# Mutating a minibinder against a DUF2087 domain-containing protein

The target was a DUF2087 domain-containing protein from Micrococcales.

Target sequence: MSTAPAPRGPERFLRDGRLEQMPRRWDDKRAVVLLLASRVLVLDEPTSERVLTERLAAVTDDPVGLRRAMVDMGYVSRTRDGSEYWRTVVVEP

Starting binder sequence: GKSLAEILLELGKKDPRLVIELGLKKNNPNASEERIERVYKYYSKFPKKGEEYMKHMVKVLVQ

In silico complex, binder last:
């Protein structure tokens, strides 16, 4: 990544596509969590908990924590038994 | 009478693929047939979880 232009927005918190440390500022936290939700979930499309967690493990050392943050922040919904997840928030291109 | 959400839930029982297509296209107007079919397969495979998902599609449509 050293030869690419520096990312703008929440991509700046990723190194090689991974979130190594959660940003301290709440607005930055919300932005990077939304960015990662948009990378691992297709809008309105159900994805199993297992597949989602596998995708999240590629972008963080705490996939369960990030998954919980996505739900808590309102970007992702899930079934009552927690087995299926889908993104509910539109991310502009 | 019935609310719009109740009407759409009833439509989802009779033609779930149509409601899924309409819901997906509301926020994704270029949703492909492959994507619609993939979501419909999910709905068909898991009747109980499919009902929870159908409620989400109806919510998208009434917003």

All structures and binding effects described here were computed, not measured.

## L24->F

L24->F, in the binder's second helix, was predicted to weaken binding relative to the starting design, the first parent. Leucine had rested against target D44. The larger ring may have fitted poorly there, but the variant could not be placed reliably on the target.

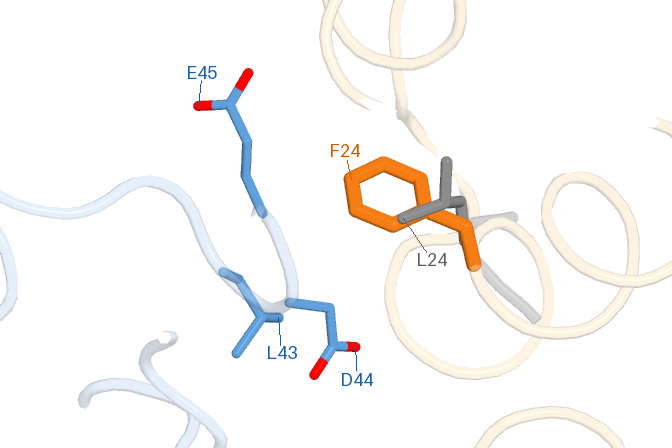
L24->F near target L43, D44 and E45, with the old side chain gray, the new one orange and target residues blue. Throughout, dashed lines are the polar contacts of just the one model drawn; the text goes by what most predictions agree on, which may be fewer bonds.

## E52->P

Predicted affinity was lower with E52->P, in helix 4. The glutamate had touched target T79 and R80 and hydrogen-bonded to the R80 backbone. No dependable pose emerged, but proline lacks a carboxylate and tends to disrupt helices, and either could explain the loss.

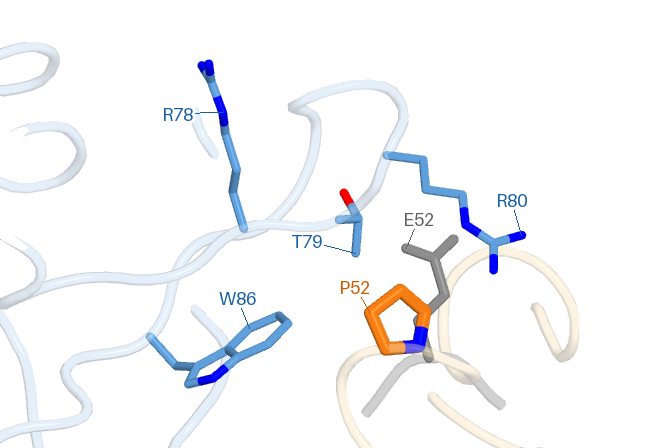
E52->P beside target T79, R80 and W86.

## K49->L

The loop mutation K49->L ranked lower than the parent. Lysine had contacted target T79, hydrogen-bonded to S83 and formed a salt bridge with E84. Leucine can make neither polar interaction, a plausible cause, although the variant's position was uncertain.

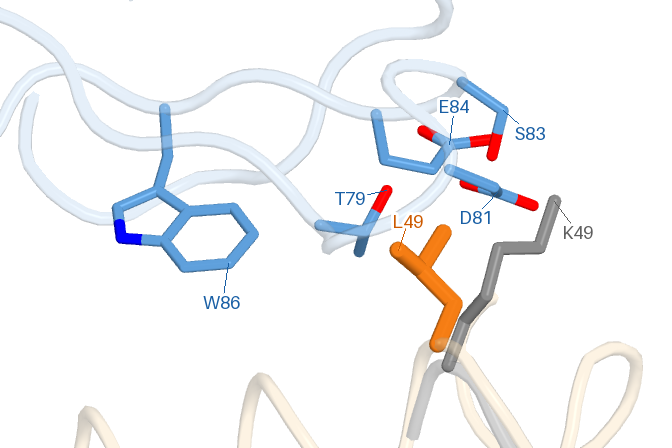
K49->L, overlaid on the parent's pose, near target T79, S83 and E84.

## K25->E and Y42->R

Together, K25->E in helix 2 and Y42->R in helix 3 were predicted to diminish binding. Binder K25 had made no lasting contact, whereas Y42 had lain against target P46 and E84. With two changes and no trustworthy pose, neither could be blamed alone.

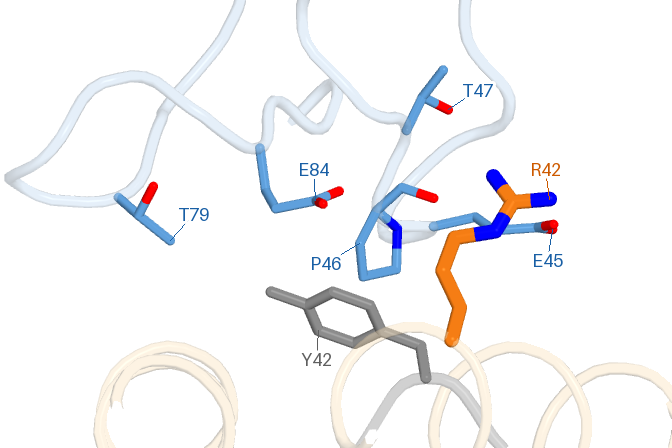
Y42->R, overlaid on the parent's pose, near target E45, P46 and E84.

## L24->K and K49->A

A variant combining L24->K in helix 2 with K49->A in the loop ranked lower. Lysine at position 24 might have paired with target D44, but no reliable pose supported this. Alanine could not reproduce the bonds from binder K49 to target S83 and E84, which may have contributed.

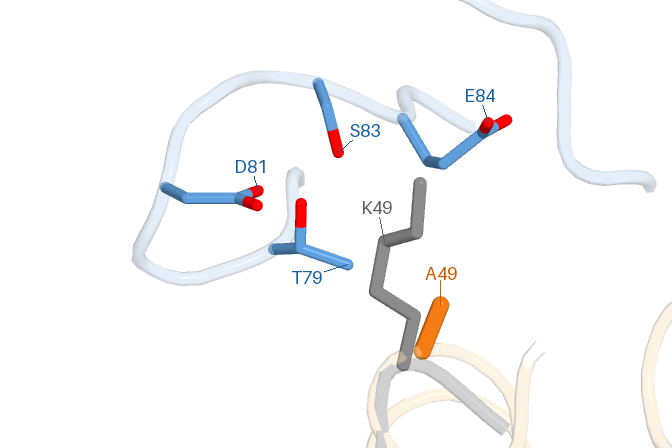
K49->A, overlaid on the parent's pose, near target T79, S83 and E84.

## N27->R and H56->N

With N27->R in helix 2 and H56->N in helix 4, predicted affinity was lower. Binder N27 had touched target V90, while H56 had hydrogen-bonded to D44 and W86 and nestled against W86 and T88. Losing the histidine was possibly costly, but the modelled complex was too uncertain to tell.

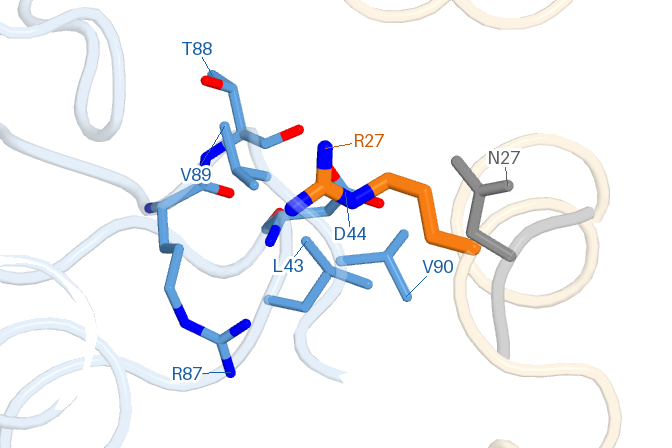
N27->R, overlaid on the parent's pose, near target L43, D44, T88 and V90.

## N28->H and K49->L

The loop mutations N28->H and K49->L were predicted to weaken binding. Binder N28 had only grazed target L43 and D44, and the new contacts could not be established. K49->L had already ranked lower alone, and the added histidine did not rescue it.

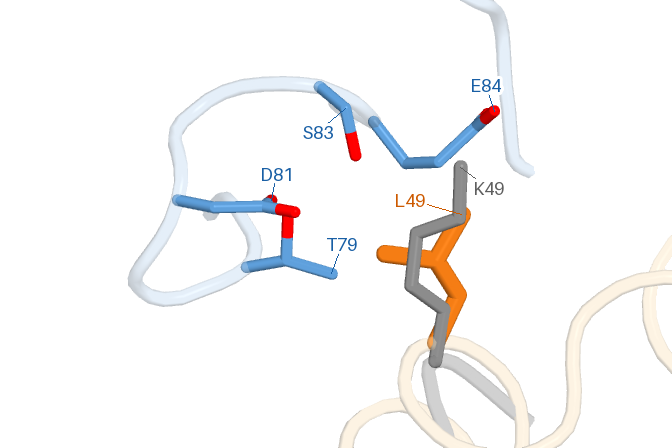
K49->L beside target T79, D81, S83 and E84.

## E52->D

E52->D, in helix 4, was predicted to boost binding, and this variant became the parent. Aspartate kept the glutamate's contacts and added a salt bridge to target R80, suggesting that the shorter side chain positioned its charge better. Elsewhere, binder E51 gained a salt bridge to R80, and binder N28 a hydrogen bond to target D44.

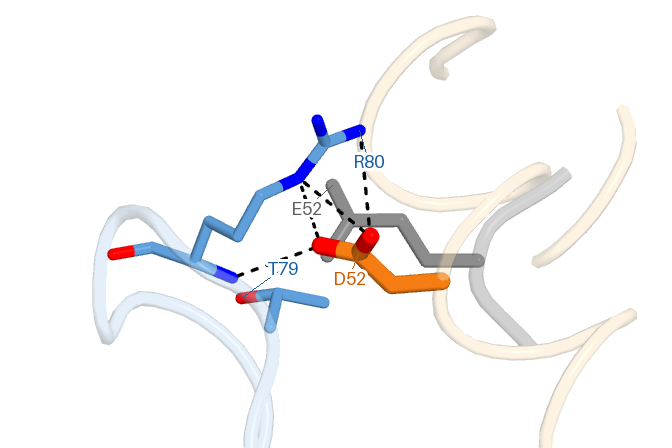
E52->D beside target T79 and R80.

## N27->R and Y42->K

Pairing N27->R in helix 2 with Y42->K in helix 3 gave a variant that ranked far higher, and both mutations were carried forward. Where asparagine had touched only target V90, arginine also reached L43, formed a salt bridge with D44 and hydrogen-bonded to the T88 backbone. Lysine replaced the tyrosine's packing with a hydrogen bond to the target P46 backbone.

Target D44 lost its contacts with binder L24 and N28 but gained packing from Y53. Long, positive side chains probably suited this acidic loop, though the gain could not be divided between the mutations.

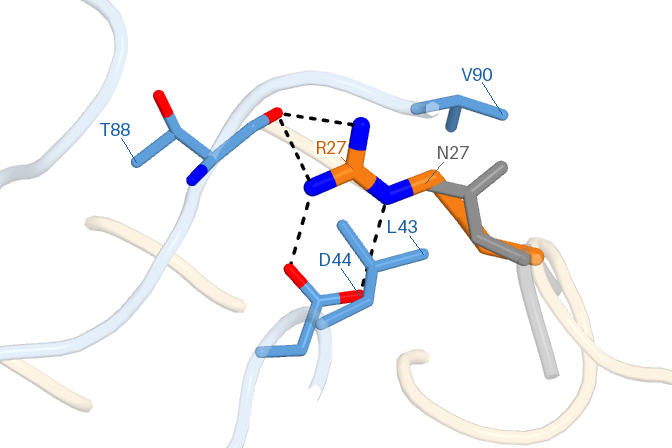
N27->R among target L43, D44, T88 and V90.

## R38->Y and K42->M

R38->Y and K42->M, both in helix 3, were predicted to diminish binding. Tyrosine still touched target E45 but lacked the arginine's salt bridge, and methionine lay against target P46 without the lysine's hydrogen bond. Packing alone apparently did not replace these polar interactions.

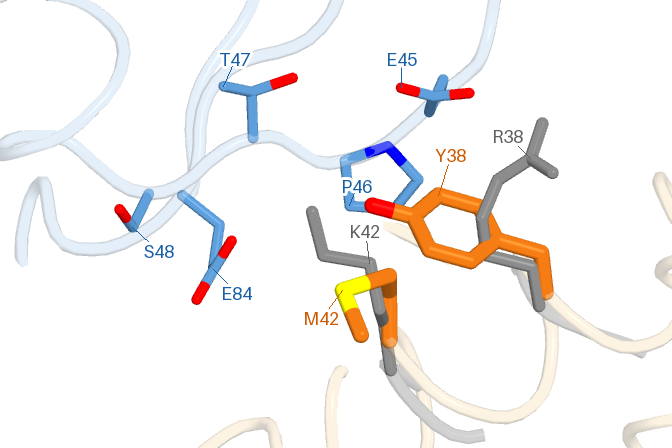
R38->Y and K42->M near target E45, P46 and T47.

## H56->E

Predicted affinity was far lower after H56->E in helix 4. Histidine had hydrogen-bonded to target D44 and leaned on W86 and T88. The variant had no credible pose, but removing the ring and bringing a negative charge near D44 were likely liabilities.

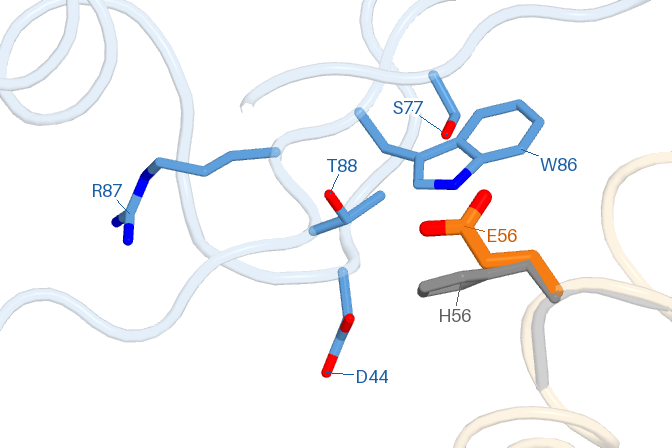
H56->E, overlaid on the parent's pose, near target D44, W86 and T88.

## K49->N

The loop mutation K49->N was predicted to strengthen binding and was kept in the parent. Lysine had by now been touching target T79 and hydrogen-bonding to S83, without its earlier salt bridge. Asparagine contacted T79 and R80 and hydrogen-bonded to R80 and D81. These bonds seemingly outweighed the loss of the S83 bond and of binder Y53's packing against target D44.

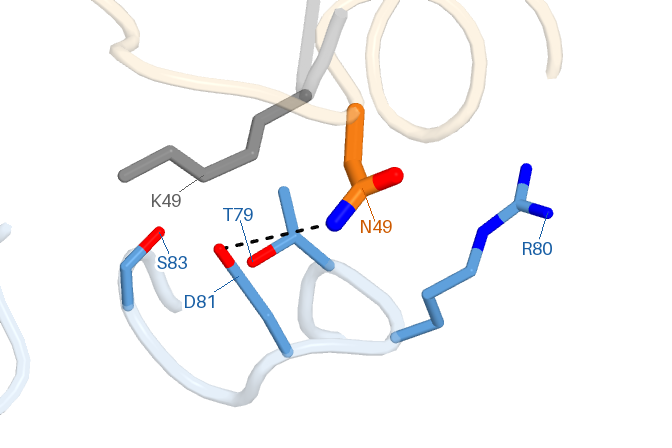
K49->N beside target T79, R80, D81 and S83.

## F46->M

F46->M, in the same binder loop, ranked far lower. Phenylalanine had sat against target P46, T79 and E84, spanning both stretches of the site. A flexible methionine may have been a poor substitute for the flat ring, though its placement remained unresolved.

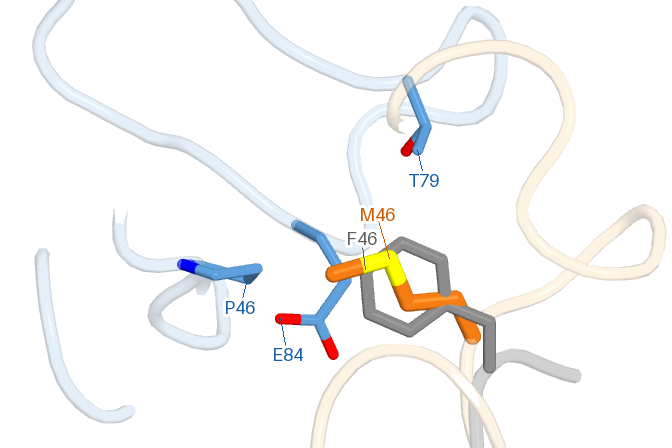
F46->M, overlaid on the parent's pose, near target P46, T79 and E84.

## D52->Y

In helix 4, D52->Y was predicted to weaken binding. Tyrosine touched target T79 and R80 but gave up both the salt bridge and the backbone hydrogen bond to R80. Renewed packing between binder Y53 and target D44 evidently did not compensate.

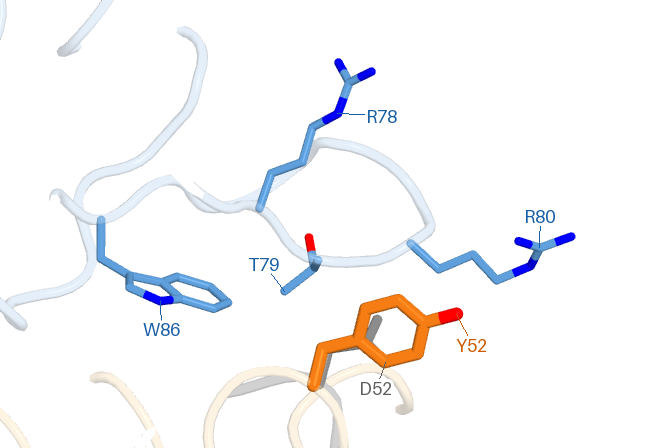
D52->Y near target T79, R80 and W86.

## K42->L

K42->L, in helix 3, was predicted to diminish binding sharply. In this parent, lysine formed a salt bridge with target E45 as well as its hydrogen bond to the P46 backbone. Leucine merely rested against both residues, and binder N49 lost contact with target T79. This single mutation pointed to the value of the lysine's charged tip.

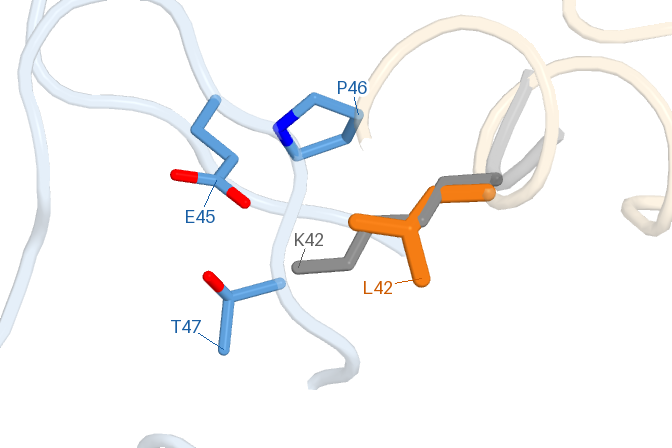
K42->L beside target E45, P46 and T47.

## N49->D

The variant with N49->D in the loop ranked far lower. Asparagine's hydrogen bonds to target R80 and D81 vanished, and aspartate only brushed S83. Although similar in size, aspartate cannot donate a side-chain hydrogen bond, and target D81 and E84 may have repelled it.

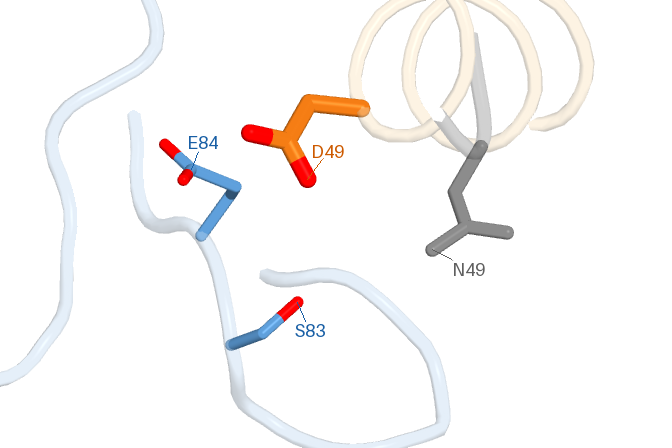
N49->D near target S83 and E84, with the parent overlaid on the variant's pose.

## D52->T

With D52->T in helix 4, predicted affinity was lower. Threonine contacted target W86 instead of T79 and R80. Being neutral, it could not keep the aspartate's salt bridge, which again suggested that an acid suited this position.

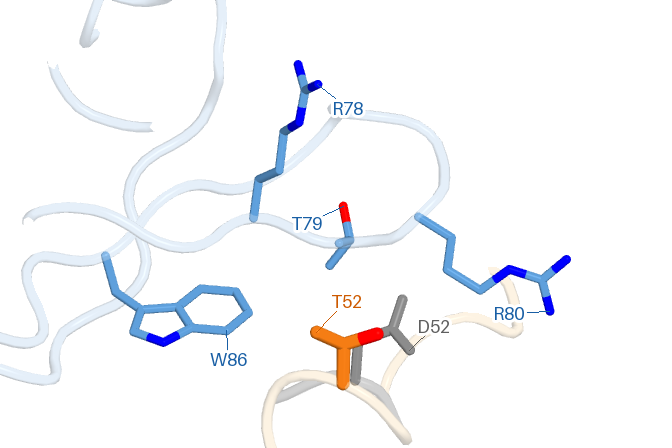
D52->T near target T79, R80 and W86.

## E51->F

E51->F, also in helix 4, ranked lower than the parent. Glutamate had formed a salt bridge with target R80, whereas phenylalanine found no consistent partner. The lost charge pair probably explained the drop, which came despite binder Y53 regaining its packing against target D44.

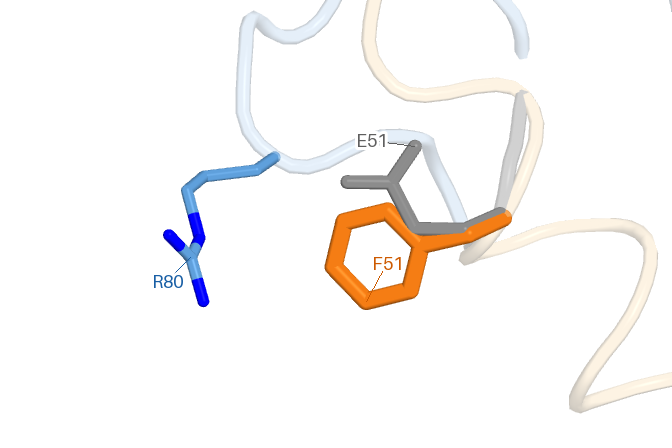
E51->F beside target R80.

## The final design

The best design carried N27->R, Y42->K, K49->N and E52->D. It ranked far higher than the start, and its interface was predicted with confidence.

Final binder sequence: GKSLAEILLELGKKDPRLVIELGLKKRNPNASEERIERVYKKYSKFPKNGEDYMKHMVKVLVQ

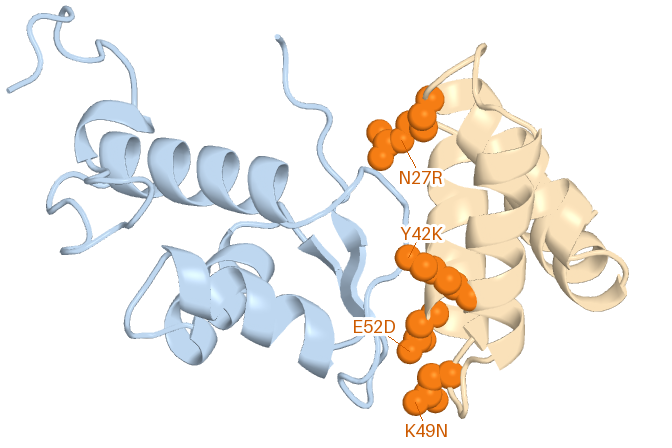
The final complex, with the target pale blue, the binder pale orange and side chains that differ from the start as orange spheres.

## What this target wants from a binder

The predictions favored matching charges to two target loops. At the acidic loop, they favored positive side chains, with binder R27 pairing with target D44, and binder R35, R38 and K42 with target E45. Of these, only K42 was tested alone. At the loop bearing target R80, they favored acids, binder E51 and the short D52, alongside a neutral amide at binder position 49.

Between the loops, the models favored rings, with binder F46 against target P46, T79 and E84, and binder H56 against target W86 while bonding to D44. Binder Y53 and V39 also lined the interface but were never varied.

The predictions argued against trading salt bridges or hydrogen bonds for hydrophobic bulk, putting acids at binder positions 49 or 56, placing proline at 52, or removing the rings at 46 and 56.